Mutations in a minibinder against the Clostridium RapGH repressor

The starting design was a 72-residue, three-helix minibinder that lay against a largely helical surface of the Clostridium RapGH repressor, mainly through its first and third helices.

Target sequence: MDNNIGNNIRKLRIEKNFTQQQLATKSNVSLSALNKYERGERIPKIDTIEKLATALNVQIDYILGYSNFKRFDSQIMQNDIVDLIQLTDNTDKDFAKLTRNIVDTMYLTINKFVRNKDIETLTIIHDLYRQIWQIKILKTNTDNSNLLDIDINTEKHNYEIHKKQINILLDKLYENNKTDTCK

Starting binder sequence: SEEEEALRLEVAALIITIAELIIENNSDKIEELQVVIKLYKDGNFEKAFEEARQLLYAVRYANFLKKQARRR

Computed backbone of the complex, before any changes:
Amino acid sequence: MDNNIGNNIRKLRIEKNFTQQQLATKSNVSLSALNKYERGERIPKIDTIEKLATALNVQIDYILGYSNFKRFDSQIMQNDIVDLIQLTDNTDKDFAKLTRNIVDTMYLTINKFVRNKDIETLTIIHDLYRQIWQIKILKTNTDNSNLLDIDINTEKHNYEIHKKQINILLDKLYENNKTDTCK
Amino acid sequence: SEEEEALRLEVAALIITIAELIIENNSDKIEELQVVIKLYKDGNFEKAFEEARQLLYAVRYANFLKKQARRR
Repeated sequence: MDNNIGNNIRKLRIEKNFTQQQLATKSNVSLSALNKYERGERIPKIDTIEKLATALNVQIDYILGYSNFKRFDSQIMQNDIVDLIQLTDNTDKDFAKLTRNIVDTMYLTINKFVRNKDIETLTIIHDLYRQIWQIKILKTNTDNSNLLDIDINTEKHNYEIHKKQINILLDKLYENNKTDTCK
Repeated sequence: SEEEEALRLEVAALIITIAELIIENNSDKIEELQVVIKLYKDGNFEKAFEEARQLLYAVRYANFLKKQARRR
């Protein structure tokens, strides 16, 4: 705990290409205090940790060593996946396995592209999921659209738009891989 | 245009999703959602999309903090 906070602050500062003076200024912490925090000679109070976390654009729990995620959006995603899996705890084994298989297939689909930083392919895959998500939300929540007083057209009209977009995305996905590998 | 219609539908899906998350978790974000709905009704779908994406993140962040407080 003692050196962990100081080491985390120093590593994050260096990753951001900040000098101690730049971080001290951005966080409204004195240069002398920051130097002592990074060396582990002084433990910052919680309000100081909050200032440093804001300046470094990380969550407080990462600086404290309570979380391995620098950002809440990554931690939120992990919790959402756990919640999804737990929703199947009281369902039959085959239904629970189906949910797991969807996550496994997603991992197998995207793992190589993430490792290779293939932004074009990942963008197409993300856009496909966005279309599928919209189809289900707009169809199953027509009553909510009426309560919110937003016009969403007819279910059939909306589906035809999404289907056209999906066909375009499938063509992009097919041509992208074929162009790279078939020559 | 078809591109504008596609954007409109995505913003509508975002508004519905955000509203559901606010209700399910009793989030304090109703006024921000009303801003997005007004932009949608005014036909300003590009701005509505930008605001809806930011609001979705903010609602998920607030809900995460509530879950963390309950676990601790």

In binder helix 1, L9, A13, L14 and I16 met a patch including target W133, I137, L138 and I161, while E2 and E10 paired with target K164 and R130. Helix 3 set Y61 and F64 against target F72 and I76, and paired R60 and K67 with target D80 and D83. All structures and mutation effects here were computed, not measured.

1. E5→Y/A13→I/R60→M was a far poorer predicted binder than the starting design, and could not be placed reliably. The mutations removed the partners of target N153, H157 and D80, and added bulk where A13 had fitted against target W133, Q134, I137 and L138. Any of these could have mattered.

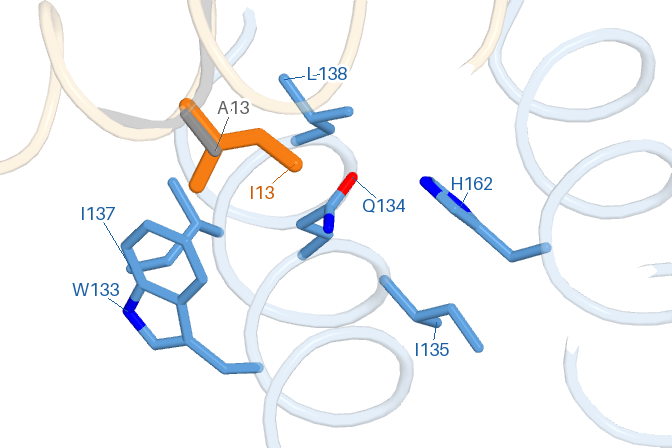
A13→I overlaid on the earlier pose near target W133, Q134, I137 and L138, with the old side chain gray, the new one orange and target residues blue. Each close-up shows one of several predicted models, with close polar atoms joined by dashes; the description keeps to bonds found in a majority of the models.

2. With I16→V/E20→L/F64→L, computed binding went down sharply, leaving no dependable complex. I16 had rested against target I137 and N141, and F64 against target F72, Q75, I76 and N79. Both side chains shrank, and leucine could not reproduce the hydrogen bond from E20 to target N144.

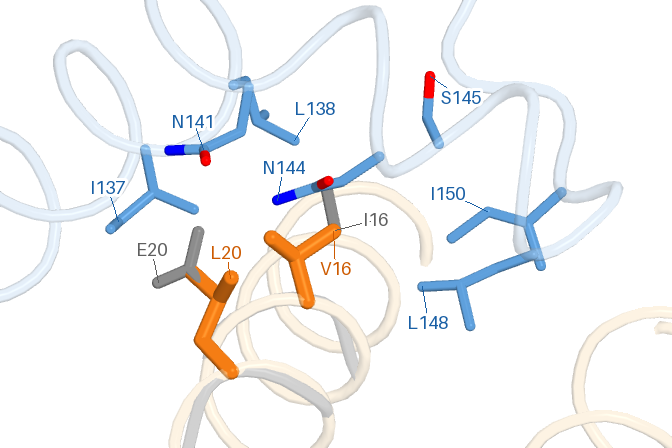
I16→V/E20→L overlaid on the earlier pose near target I137, N141 and N144.

3. L9→V/R60→F/F64→L was predicted to bind worse than the start. V9 traded target L138 for H162, while neither F60 nor L64 held a consistent contact. Helix 3 thus lost both its salt bridge to target D80 and a broad aromatic contact, a plausible cause.

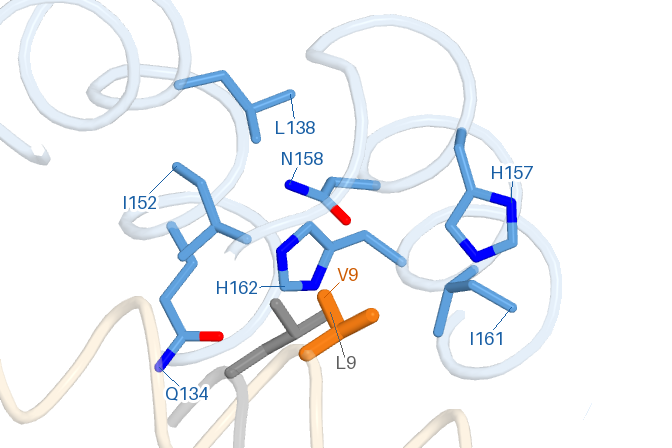
L9→V among target L138, N158, I161 and H162.

4. A6→L increased predicted affinity and became the current lead. Alanine had only grazed target Q134 and I161, whereas leucine settled against target I161 and Q165, and nearby L9 gained target H162. The longer nonpolar side chain probably filled unused space.

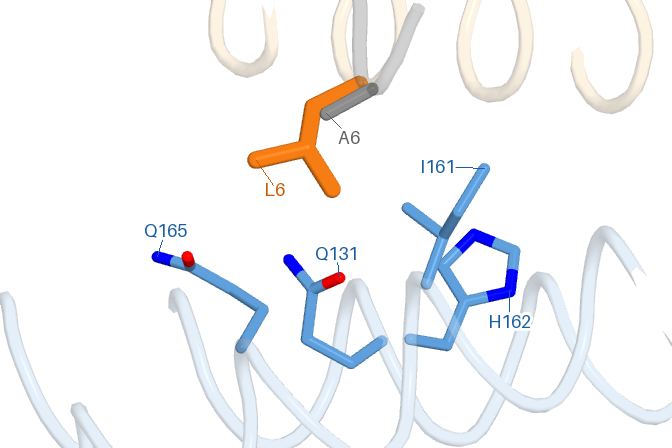
A6→L beside target I161, H162 and Q165.

5. The predicted effect of E10→T/R71→G was negative. The binder sat differently, with T10 against target Q78 and I81, where E10 had engaged target R130 and Q134. Glycine also gave up binder R71's hydrogen bond to target N79 and salt bridge to target D83. Either charged residue may have helped orient the binder.

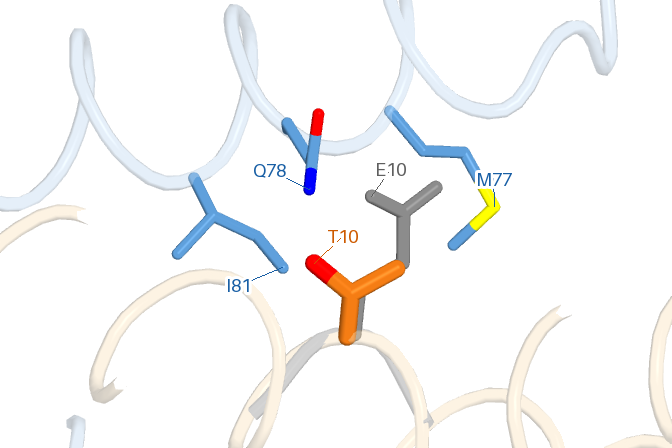
E10→T near target M77, Q78 and I81, with the old binder overlaid on the new pose.

6. I15→V/R53→E was a better predicted binder, and both mutations were carried forward. I15 had leaned on target I150, while V15 merely brushed target L148. Position 53, previously without a stable partner, now joined E10 in pairing with target R130. This charge reversal is the likelier explanation, though it was not tested alone.

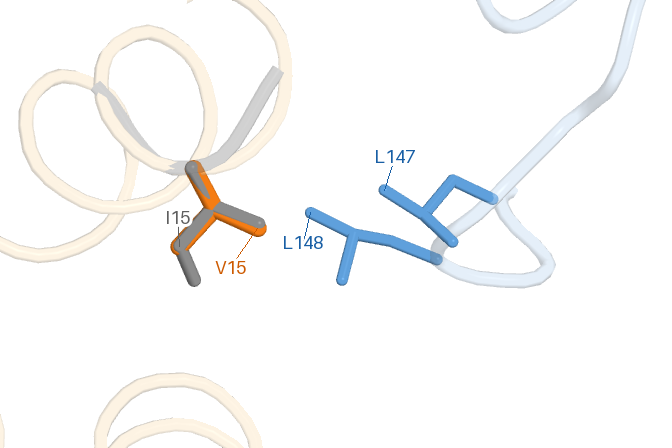
I15→V near target L147 and L148, with the old binder overlaid on the new pose.

7. Predicted affinity decreased with I16→E/Y57→Q. Position 16 exchanged packing against target I137 and N141 for a salt bridge to target K136, and the binder shifted. Y57 had lain against target F72, but Q57 only skimmed target D73. The new charge pair apparently did not repay the lost packing.

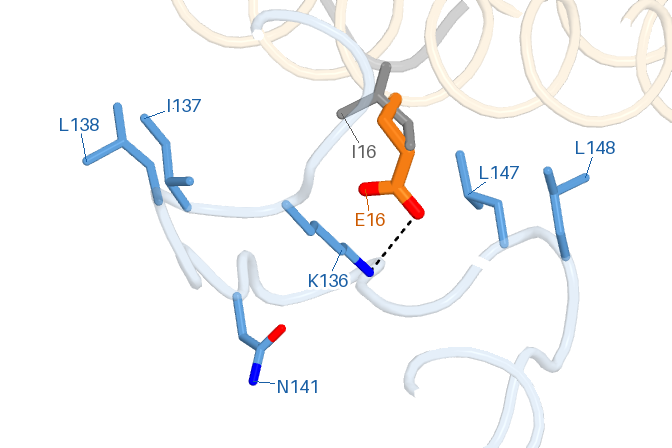
I16→E beside target K136, I137 and N141.

8. R8→K/E10→P/K47→R was predicted to bind far worse than the current lead. Positions 8 and 47 had no lasting contacts before or after. P10 still touched target Q134 but lost the backbone hydrogen bond with it and the salt bridge to target R130. Proline may also have distorted helix 1.

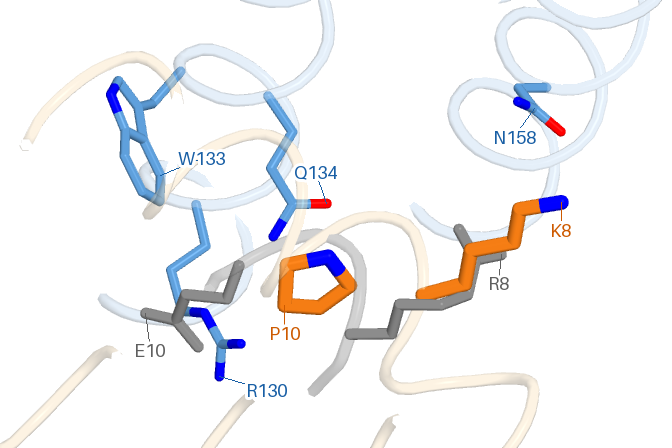
R8→K/E10→P with target R130, Q134 and N158.

9. Computed binding went down with L9→I/Q54→T. I9 kept target N158, I161 and H162 but lost L138, and the backbone hydrogen bond between E10 and target Q134 disappeared. T54 gained only a glancing contact with target F69. Like valine in variant 3, isoleucine branches close to the backbone and may fit here less well than leucine.

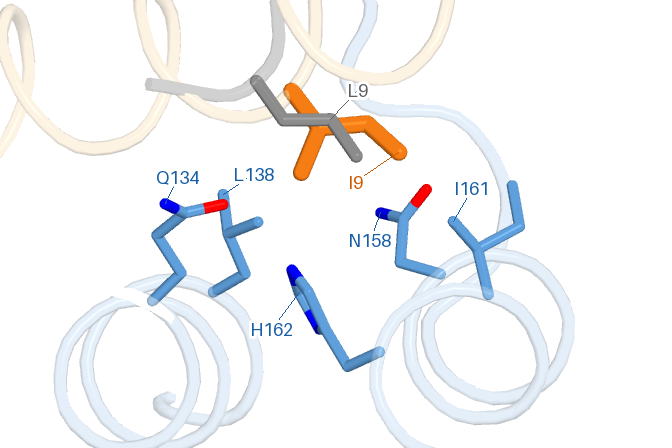
L9→I among target L138, N158, I161 and H162.

10. E10→R/Q54→E gave a poorer predicted binder. R10 put a positive charge beside target R130, which lost its salt bridges to both binder positions 10 and 53. Repulsion probably outweighed a new pairing between the formerly idle position 54 and the target's R71.

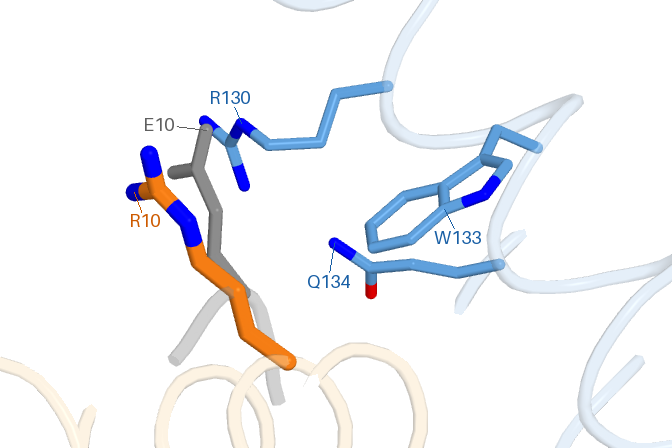
E10→R beside target R130, W133 and Q134.

11. Y40→I/Y61→L had a negative predicted effect. Position 40 made no stable contact in either the current lead or the variant. L61 kept tyrosine's contact with target I76 and added target I60, so the contacts do not explain the decline.

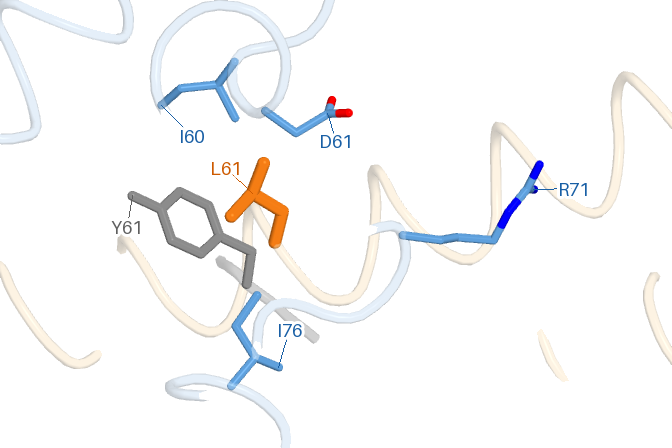
Y61→L near target I60 and I76.

12. With I16→V/A19→N/Y61→R, computed binding went up, making this the current lead. V16 retained target I137 and N141, and R61 stayed against target I76, presumably through its long aliphatic stem. N19 reached target L147 where alanine had no regular partner, and binder R8 gained a hydrogen bond to target N158. The credit cannot be assigned to one mutation.

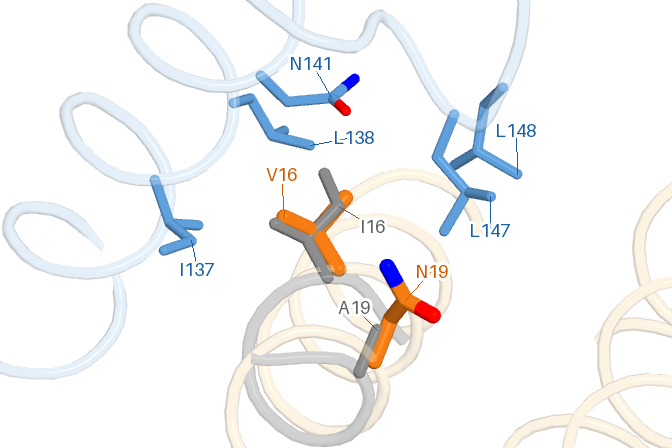
I16→V/A19→N near target I137, N141 and L147.

13. E5→I/L6→Y lowered predicted affinity. Position 5 still just grazed target I161. Y6 kept leucine's contact with target Q165, hydrogen-bonded to it and also met target I161. However, binder R8 and E10 lost their hydrogen bonds with target N158 and Q134, suggesting that the larger ring may have nudged helix 1.

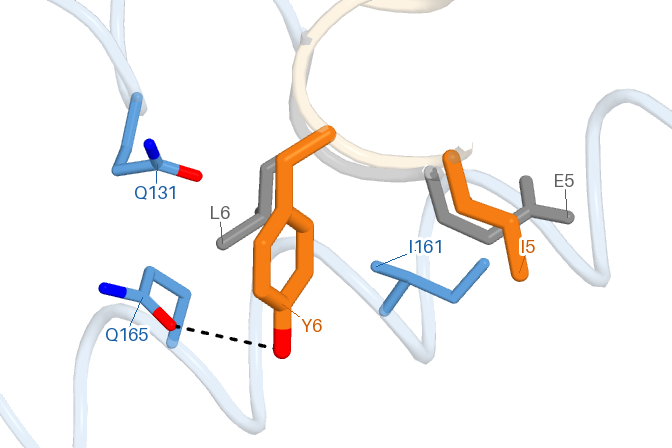
E5→I/L6→Y near target Q131, I161 and Q165.

14. L6→Q/V15→I/R60→E was a much poorer predicted binder, with no trustworthy placement. L6 had rested on target Q165, and V15 had lightly touched target L147 and L148. R60 had paired with target D80, which glutamate would be expected to repel, although that effect was not isolated.

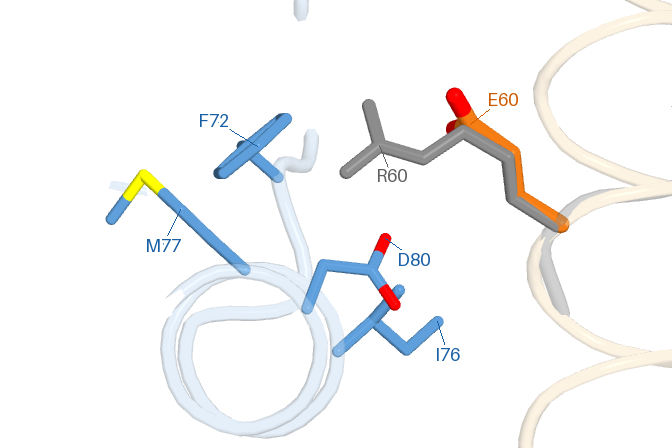
R60→E overlaid on the earlier pose near target I76, M77 and D80.

15. A13→I alone sent computed binding down steeply, and the binder's position became uncertain. Alanine had sat against target W133 and Q134. The helices probably approach too closely here to admit a bulky, branched side chain, which could also account for variant 1.

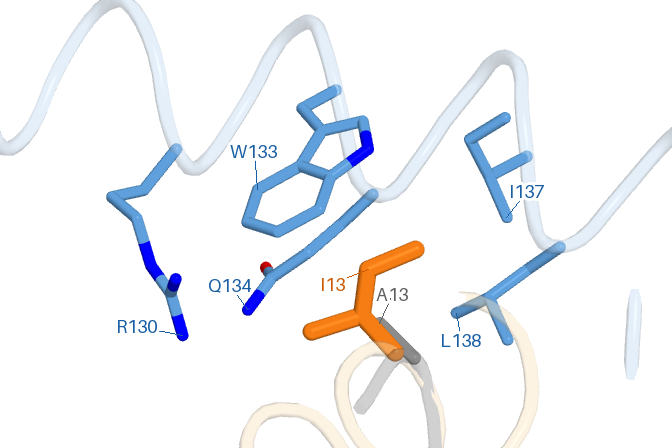
A13→I among target W133, Q134, I137 and L138.

16. E10→R by itself was predicted to bind worse. Arginine gave up glutamate's contacts with target Q134 and replaced the salt bridge to target R130 with a like-charge encounter. As in variant 10, binder E53 also lost that partner, supporting a preference for negative charge here.

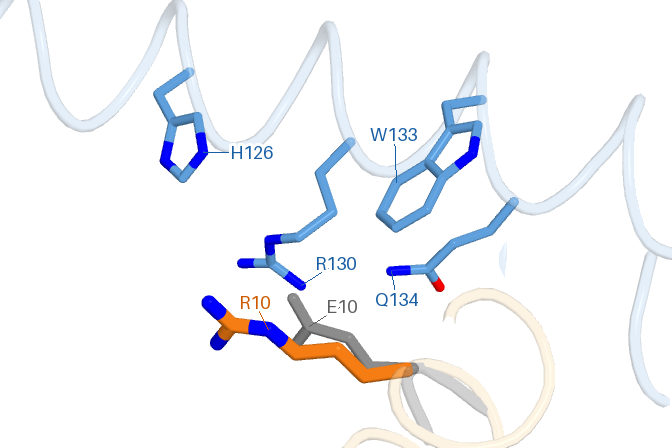
E10→R with target H126, R130, W133 and Q134.

17. The predicted effect of E10→I/A13→I/Y40→K was strongly negative, and no reliable complex emerged. The variant removed the acid facing target R130 and the ring resting on target L148. Judging from variant 15, isoleucine at position 13 could have been enough on its own.

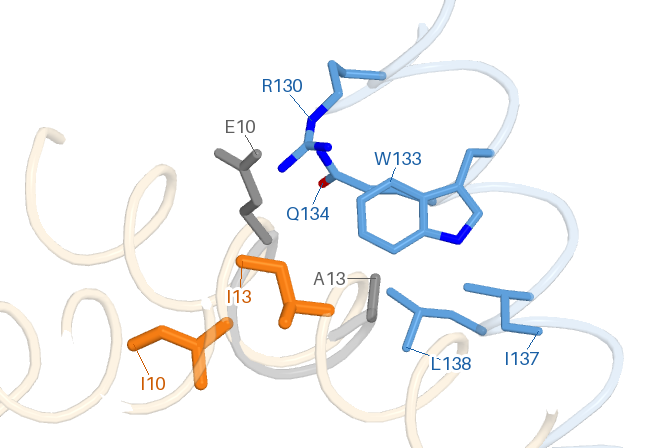
E10→I/A13→I overlaid on the earlier pose near target R130, W133 and Q134.

18. Predicted affinity decreased with R61→W/K67→S. W61 kept target I76 and added target F72, but S67 lost lysine's salt bridge to target D83. That loss may have outweighed both the extra packing and a new pairing of binder K41 with target D149.

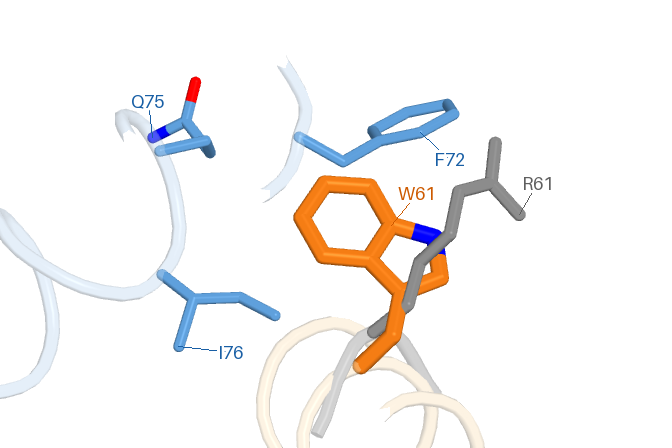
R61→W beside target F72, Q75 and I76.

The best design overall was variant 12, carrying A6→L/I15→V/I16→V/A19→N/R53→E/Y61→R. It was predicted to bind far better than the start, with a confidently modelled interface.

Final binder sequence: SEEEELLRLEVAALVVTINELIIENNSDKIEELQVVIKLYKDGNFEKAFEEAEQLLYAVRRANFLKKQARRR

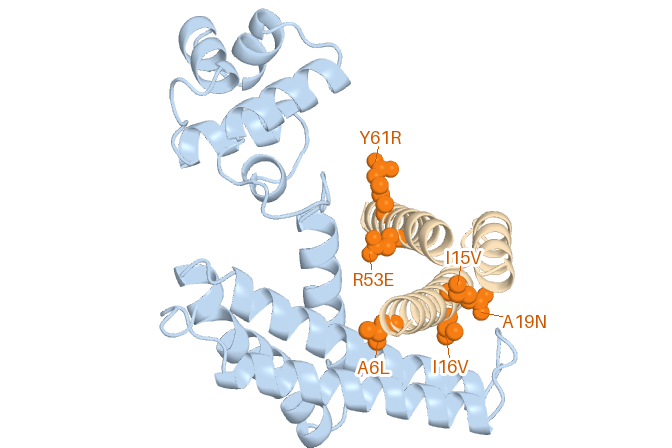
The final complex, with the target pale blue, the binder pale orange and side chains that differ from the start as orange spheres.

The predictions favored a closely fitted helix 1, with leucine at position 6 toward target Q165, a small alanine at 13 against target W133 and Q134, and glutamate at 10 facing target R130. Single mutations supported these three choices. Combined mutations suggested, less firmly, leucine at 9, a modest nonpolar residue at 16 against target I137, and a second acid for target R130 at 53. Further along helix 3, they favored phenylalanine at 64 against target I76 and positive residues at 60 and 67 opposite target D80 and D83, while position 61 did not need a ring. They disfavored isoleucine at 13 and arginine at 10 most clearly, along with combinations that put valine or isoleucine at 9, removed the acid at 10, or broke the salt bridges at 60 and 67.